# Substitutions in a nanobody against a bacterial AAA domain-containing protein

The target, from a bacterial AAA domain-containing protein: MKRKIYKELIKWKRESAGHTAILIDGARRVGKSYIAEEFAKKEYRSYILIDFNRVNEEIKDLFTNYLQDLDMLFLYLANFYNVKLYERETLLIFDEVQLCPKARAAIKYLVADGRYDYLETGSLMSIKKNVEDIVIPSEERHLKMYPLDFEEFLWALGNETLMEFIKNVFRIRKLWGRHYIGKRWIISGSILS

The starting nanobody (VHH): EVQLVESGGGVVQPGRSLRLSCAASGFTFKDYFMHWVRQAPGKGLEWIGNIFPGGMTRYNPSLKSLVTISRDDSTNTLYLQMNSLRAEDTAIYYCARQLSIPDRKGVSLTIDYWGKGTLVTVSS

Modelled complex:
Amino acid sequence: MKRKIYKELIKWKRESAGHTAILIDGARRVGKSYIAEEFAKKEYRSYILIDFNRVNEEIKDLFTNYLQDLDMLFLYLANFYNVKLYERETLLIFDEVQLCPKARAAIKYLVADGRYDYLETGSLMSIKKNVEDIVIPSEERHLKMYPLDFEEFLWALGNETLMEFIKNVFRIRKLWGRHYIGKRWIISGSILS
Amino acid sequence: EVQLVESGGGVVQPGRSLRLSCAASGFTFKDYFMHWVRQAPGKGLEWIGNIFPGGMTRYNPSLKSLVTISRDDSTNTLYLQMNSLRAEDTAIYYCARQLSIPDRKGVSLTIDYWGKGTLVTVSS
Repeated sequence: MKRKIYKELIKWKRESAGHTAILIDGARRVGKSYIAEEFAKKEYRSYILIDFNRVNEEIKDLFTNYLQDLDMLFLYLANFYNVKLYERETLLIFDEVQLCPKARAAIKYLVADGRYDYLETGSLMSIKKNVEDIVIPSEERHLKMYPLDFEEFLWALGNETLMEFIKNVFRIRKLWGRHYIGKRWIISGSILS
Repeated sequence: EVQLVESGGGVVQPGRSLRLSCAASGFTFKDYFMHWVRQAPGKGLEWIGNIFPGGMTRYNPSLKSLVTISRDDSTNTLYLQMNSLRAEDTAIYYCARQLSIPDRKGVSLTIDYWGKGTLVTVSS
């Protein structure tokens, strides 16, 4: 069952065909973001991870200001993260989505638009508290994740030291954020040609 | 015809500041992402930063504390403020326009027009 978390994401990508978002529902610090990013790296041509724990207000404001102009929303996101976007080959990850109610509310419009695929992480309990009157739409699939599922996902990757590394994931969280945001500042070729 | 004309280059002493300008014409400047890029002698291109429509900026982390990008949409002018200049800041500085075509097939980060550049020499 525990190797199935990645297989369930693959199944969602195949079966949804862009018609639903997926929510990884689980407690904080159970490895949702790690699995989401590993899935994105392996199954998509490009991805953006928006960490709503650490995102600045300018990014949150996009979901307020540009819901009526999704072309501009995607241009801003692509430029901010320095990531080229590809129709149905890019995954946008909304990490801890309950921390930005406007981004959570935008999901149904983004899915209806259909250009990209969308993955959310968070807690369904916390999401419901923040958006009491929102009916869970047919635009979203839910995948429940437990701490034990993450540990066995790591075993399936076959890395003997990875579990010890992940036990300290939150202690090096600032390095994680800096690592995948900051490593795209030197651009050769794609912007310059 | 799209044109980008950089100015404000020249010889400057280490530790001083310098402001470069880029005069834009032939397009609706306020709607475009604009970039500054430099090339030191014998080196590849180095991205300095960009500025969004509406004025949000992003910088190369190695240069962030030394540079400021701004724009004046009323005069169609892009600016680069450089502080505490060093010999290693000697380069040709280019203004560049990002292709900003709405496209349901994706988002490209391609530069479609370049200025001819302005030379900055930092020398004692």

The site centred on a helical stretch of the target carrying Leu75, Tyr76, Ala78, Asn79 and Phe80, followed by a loop from Asn82 to Glu87, with Asp113 and Arg115 nearby. The binder's CDR1 and CDR2 sat against the helix, while CDR3 reached from the helix across to the loops. Numbering runs sequentially along each chain and follows no antibody scheme.

All structures and outcomes here were computed, not measured. Each mutant was compared with its parent sequence, meaning the best design up to that point.

## S108M

The S108M mutant seemed, by prediction, to bind less strongly than the parent sequence. Ser108 in CDR3 had only grazed target Lys84, yet with methionine the binder could not be placed reliably. So light a contact did not explain the loss, and serine stayed.

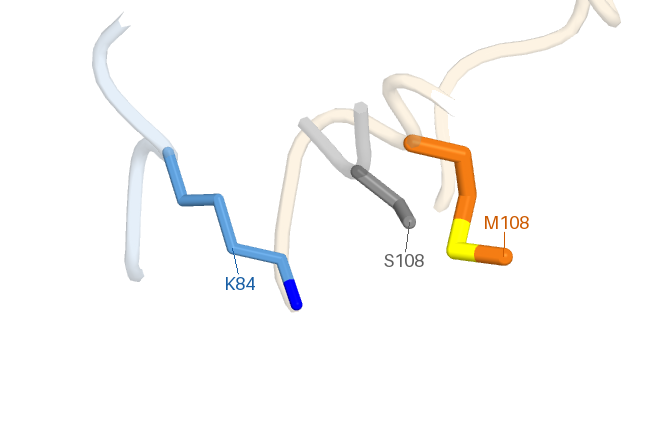
S108M beside target Lys84, with the old side chain in gray, the new one in orange and target residues in blue. These views use one predicted model apiece and draw its polar contacts as dashes; only those that persist from model to model count as bonds in the text.

## K105R

When introduced into this binder, K105R improved predicted binding and was carried forward. Both lysine and arginine at this CDR3 position made a backbone-to-backbone hydrogen bond with target Glu87. The positive charge was also conserved, so the contacts offered no clear reason for the gain.

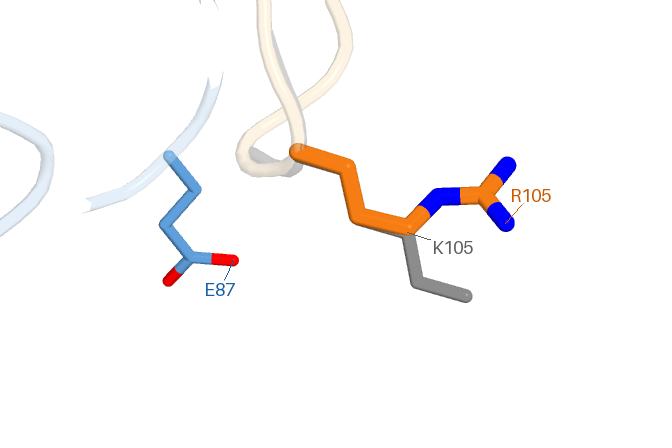
K105R next to target Glu87.

## F52Y

Modelled binding deteriorated sharply after F52Y. Phe52 in CDR2 had rested against target Tyr76, Asn79 and Phe80, whereas the tyrosine mutant had no dependable binding mode. Tyrosine adds only a hydroxyl, but that group needs room and a hydrogen-bond partner, and this largely aromatic patch may have offered neither.

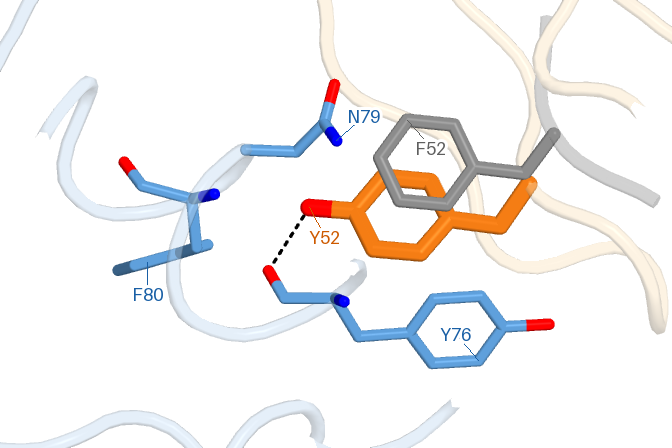
F52Y with target Tyr76, Asn79 and Phe80.

## S100Y

S100Y was tried next, and binding dropped in the model. Like the serine before it, this CDR3 tyrosine only brushed target Leu75, so the ring added bulk without useful packing. A hydrogen bond appeared between binder Asn50 and target Asn79, but it evidently did not compensate.

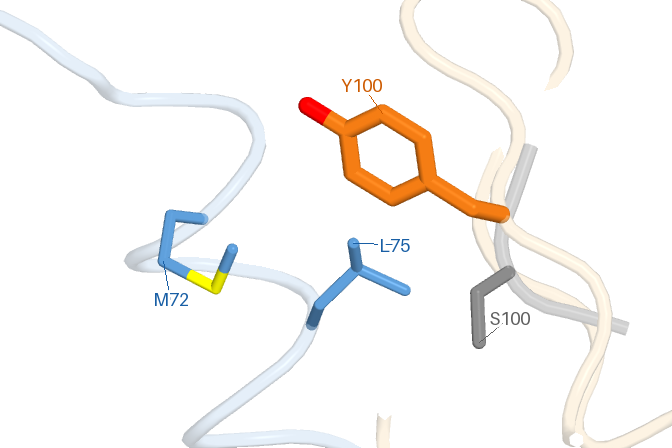
S100Y near target Met72 and Leu75.

## F33Y

The predicted consequence of F33Y for complex formation was a large loss. Phe33 in CDR1 had lain against Leu75, Tyr76 and Asn79 in the middle of the target helix. With tyrosine, no trustworthy arrangement of the complex emerged, possibly because the snug fit left no space for a polar hydroxyl.

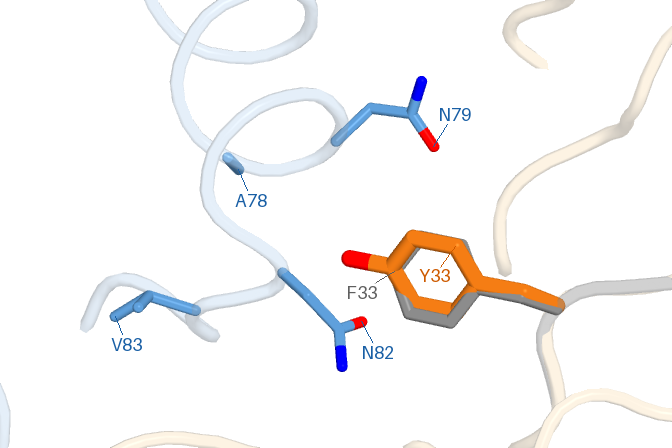
F33Y, with the old binder overlaid on the new pose, near target Ala78, Asn79, Asn82 and Val83.

## H35L

In silico, H35L lowered affinity. Binder His35 had made glancing contact with target Asn79, while leucine made no lasting contact, and binder Met56 lost its packing against target Tyr76. Histidine may have helped to support neighbouring binder residues more than it contributed directly.

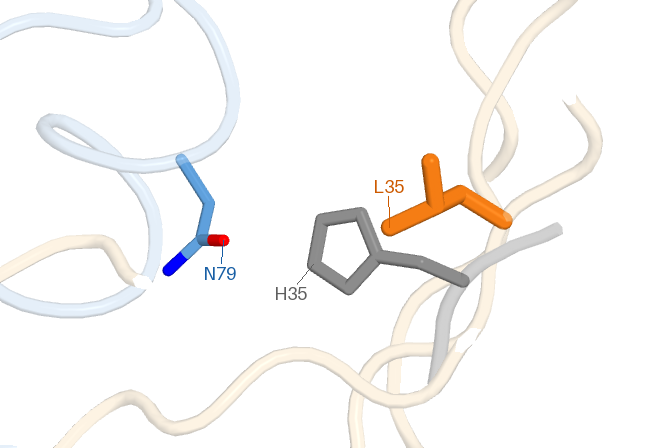
H35L beside target Asn79.

## G106L

The G106L mutant appeared in the model to bind far more strongly, and it became the parent sequence. Gly106 in CDR3 had skimmed target Leu85, Tyr86, Glu87 and Tyr116, whereas leucine packed against Tyr86. Binder Arg104 also gained packing and a salt bridge with target Glu87, although binder Val107 lost its packing with target Phe74. Covering an aromatic surface and adding a charge pair plausibly accounted for the gain.

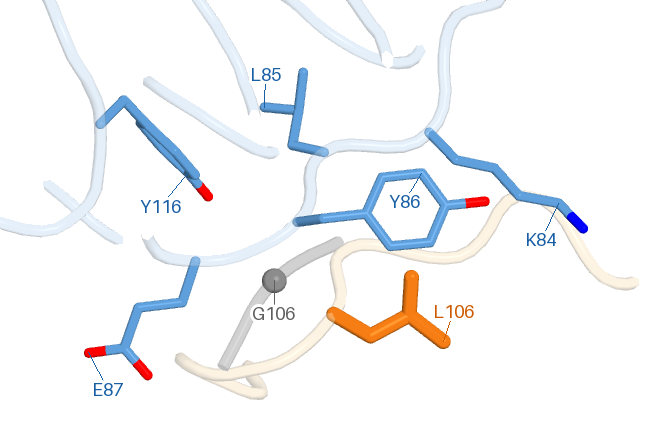
G106L among target Lys84, Leu85, Tyr86, Glu87 and Tyr116.

## F52I/G54M/Q98T

Introduced together, F52I/G54M/Q98T impaired predicted binding. In CDR2, Met54 reached target Leu62, Tyr66 and Tyr76, where glycine had hardly touched Tyr76. However, binder Ile52 kept Tyr76 but lost Asn79, and Thr98 in CDR3 did not replace glutamine's hydrogen bond to target Asn79.

The binder shifted, gaining some contacts elsewhere but losing the hydrogen bonds from its Pro53 and Arg58 to target Tyr76 and Phe80. The new packing apparently did not repay those losses, though no single substitution could be blamed.

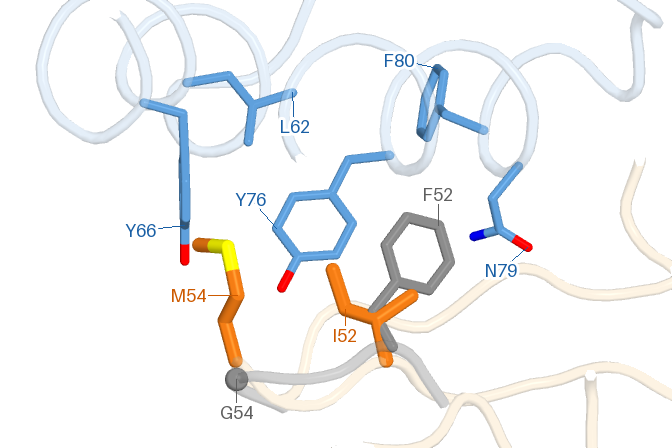
F52I/G54M with target Leu62, Tyr66, Tyr76, Asn79 and Phe80.

## P102A/L106G/L109F

For P102A/L106G/L109F, the computed result was a gain, and all three CDR3 substitutions were carried forward. Binder Ala102 packed against target Leu75, where proline had met Asp71. Binder Phe109 covered the same target residues as leucine (Ala78, Asn79, Asn82 and Val83) with a larger, flatter side chain, and the return to Gly106 gave up the packing on target Tyr86.

The pose moved. Binder Asp103 gained a backbone hydrogen bond to target Arg115 and binder Val107 regained target Phe74, while binder Met56 and Arg104 each lost some packing. CDR3 may have seated better overall, but the individual contributions were not separated.

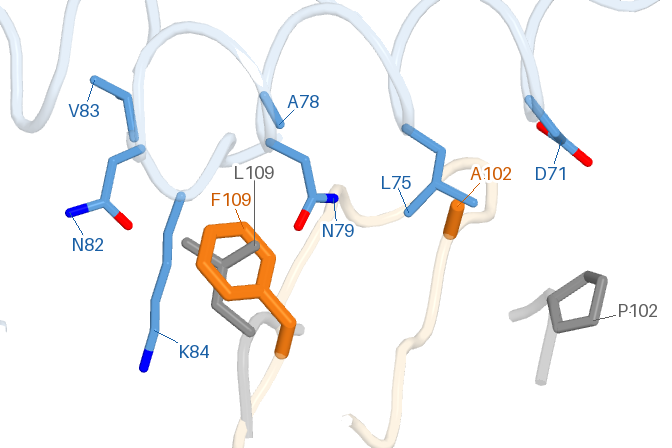
P102A/L109F, with the old binder overlaid on the new pose, near target Asp71, Leu75, Ala78, Asn79, Asn82 and Val83.

## G106W

With G106W, binding fell according to the model. Tryptophan made only light contact with target Leu85 and Tyr86, without the packing that leucine had achieved in an earlier parent sequence. Binder Ser100 and Ser108 gained packing, but binder Asp103 lost its hydrogen bond to target Arg115. The rigid indole was perhaps too large to settle where leucine had.

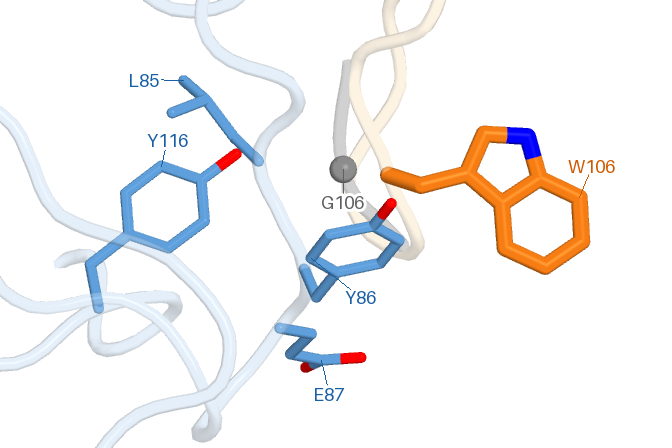
G106W with target Leu85, Tyr86, Glu87 and Tyr116.

## D103R

D103R brought a predicted loss in complex formation. The backbone hydrogen bond from binder Asp103 to target Arg115 disappeared, the binder moved, and arginine merely skirted target Asp71, Arg115 and Tyr116. Swapping a negative charge for a positive one beside Arg115 may have disfavoured the loop position that allowed that bond.

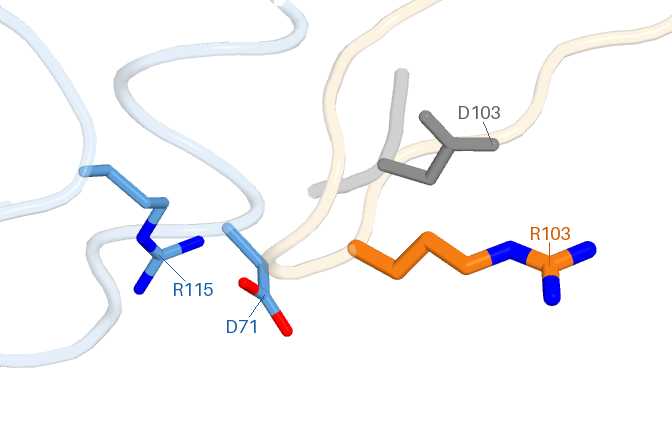
D103R near target Asp71 and Arg115.

## A102V

In silico, A102V left affinity about the same, so alanine stayed. Valine retained the packing against target Leu75 and added target Asp71, but binder Asp103 lost its hydrogen bond to target Arg115. The two effects may have roughly cancelled.

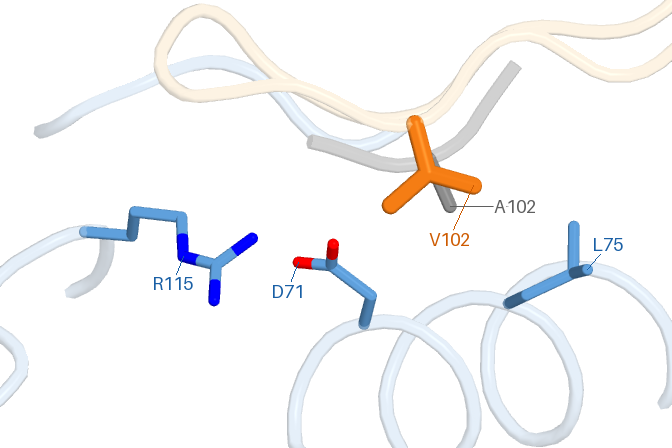
A102V with target Asp71, Leu75 and Arg115.

## P53V/R58K/D103T

The P53V/R58K/D103T mutant was predicted to bind less strongly than the parent sequence. Binder Val53 preserved proline's backbone hydrogen bond to target Tyr76. Arg58 in CDR2 had packed against target Asn79 and Phe80 and hydrogen-bonded to both backbones, whereas lysine held only Phe80. Binder Thr103 lost the bond to target Arg115. Arginine's broad guanidinium group probably bridged two residues better than a single amine could, but its share of the result was not isolated.

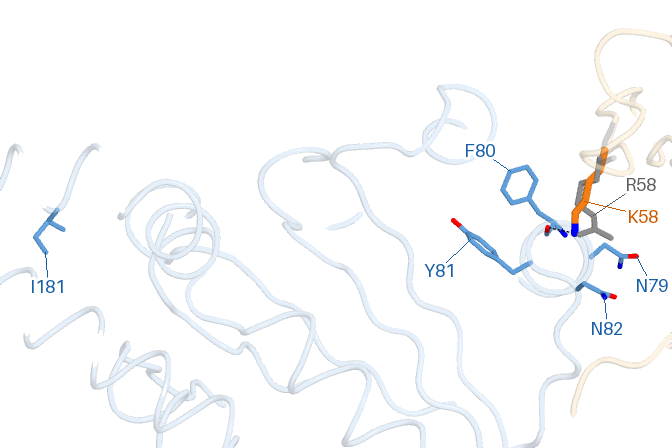
R58K with target Asn79, Phe80, Tyr81, Asn82 and Ile181.

## S100I

Placed in this binder, S100I severely impaired modelled binding. Isoleucine packed against target Leu75, which serine had scarcely reached, but the binder shifted. Its Ala102 lost Leu75 and its Asp103 lost the bond to target Arg115, and new contacts from binder Asn50 and Ser108 did not make up for this. Together with S100Y, the result suggested that this position needed a small side chain.

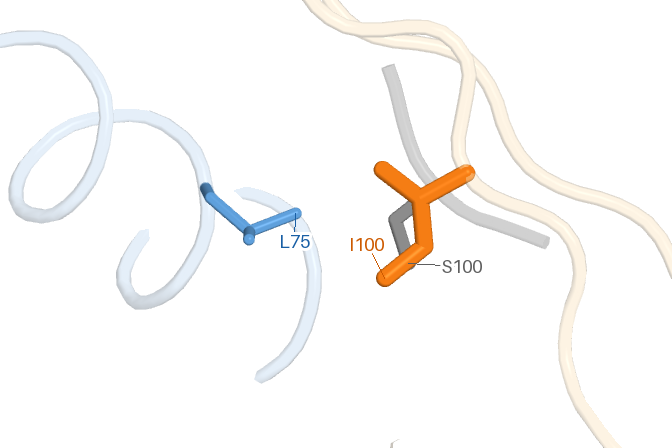
S100I beside target Leu75, with the old binder overlaid on the new pose.

## M56F/V107N/F109L

Computed binding deteriorated greatly after M56F/V107N/F109L. Binder Phe56 kept methionine's contacts with target Glu58 and Phe80, and binder Leu109 traded target Asn82 for Lys84. Binder Val107 had nestled among target Phe74, Leu75, Ala78 and Leu85 and paired its backbone with Leu85, but asparagine held none of these contacts.

The pose changed, and CDR3 also lost its salt bridge to target Asp113 and its backbone hydrogen bonds to target Glu87 and Arg115. A polar amide facing a hydrophobic patch was the likeliest cause, although V107N was never tested alone.

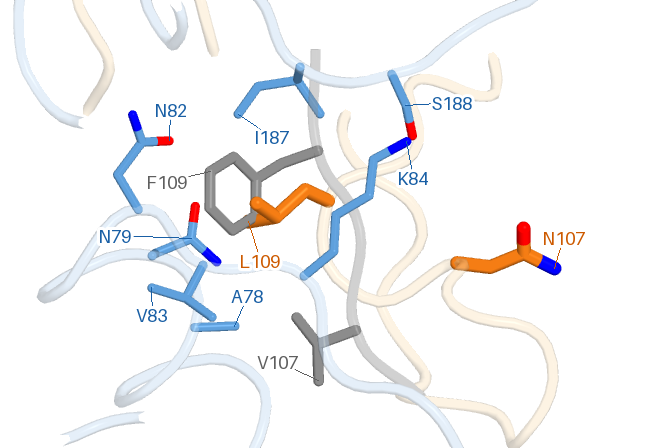
V107N/F109L near target Ala78, Asn79, Asn82, Val83 and Lys84.

## F52G/R58E/S108Y

When F52G/R58E/S108Y was tried, modelled binding dropped steeply, and the complex had no reliable geometry. Glycine removed the binder ring that had covered target Tyr76, Asn79 and Phe80. Glutamate could not donate arginine's hydrogen bonds to the target backbone, and tyrosine added bulk where serine had grazed target Lys84. Any of the three could have contributed.

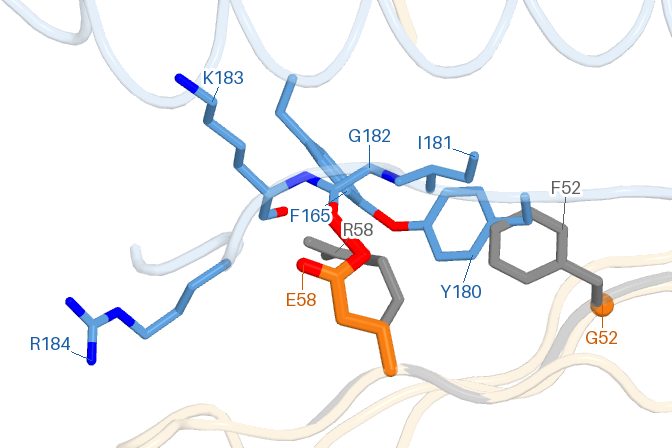
F52G/R58E, with the old binder overlaid on the new pose, near target Phe165 and Tyr180 through Arg184.

## F33V

The computed effect of F33V was a large loss. Binder Phe33 had packed against target Leu75, Tyr76 and Asn79, whereas valine only just reached Asn79, and the binder moved. Valine is hydrophobic too, so this result and F33Y together suggested that both the reach and the nonpolar tip of the phenyl ring mattered.

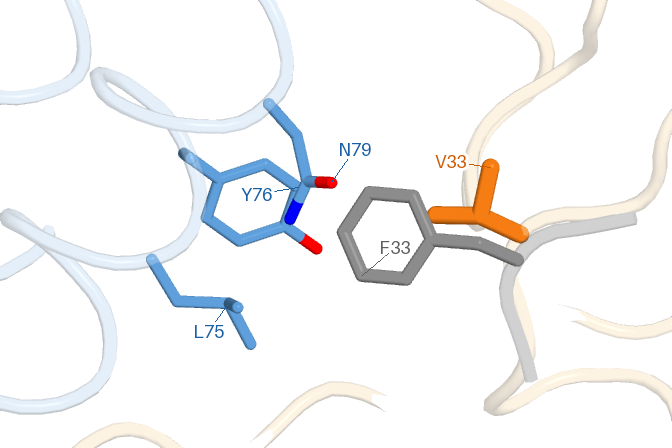
F33V with target Leu75, Tyr76 and Asn79.

## The best design and what this target wants

The best design carried P102A/K105R/L109F, all in CDR3. It was predicted to bind far better than the start, and its interface was modelled with confidence.

Its sequence: EVQLVESGGGVVQPGRSLRLSCAASGFTFKDYFMHWVRQAPGKGLEWIGNIFPGGMTRYNPSLKSLVTISRDDSTNTLYLQMNSLRAEDTAIYYCARQLSIADRRGVSFTIDYWGKGTLVTVSS

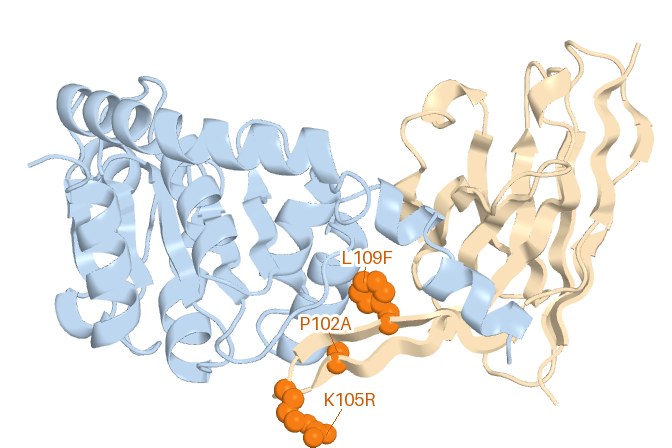
The final complex, with the target in pale blue, the binder in pale orange and the P102A/K105R/L109F side chains as orange spheres.

On the target helix, the predictions favored phenylalanine at binder positions 33 and 52, together covering target Leu75, Tyr76, Asn79 and Phe80. Hydrogen bonds surrounded that core: binder Arg58 to the target backbone at Asn79 and Phe80, binder Gln98 to target Asn79, and the backbone of binder Pro53 to target Tyr76. Binder His35 was also better left in place.

In CDR3, they favored hydrophobic Val107 and Phe109 where the target helix ran into its loop, with alanine or valine at 102 against target Leu75. Binder Arg104 paired with target Glu87 and Asp113, arginine was preferred to lysine at 105, and binder Asp103 supplied a backbone bond to target Arg115. Leucine at binder position 106 gave a large predicted gain as a single substitution, but it was never combined with Ala102 and Phe109.

The predictions argued against adding a hydroxyl at binder positions 33 or 52, shrinking 33, enlarging Ser100 or Ser108, and placing tryptophan at 106 or arginine at 103. Less directly, the combined mutants argued against shrinking 52, replacing Arg58 or making 107 polar. Extra packing tended not to pay when it cost existing hydrogen bonds.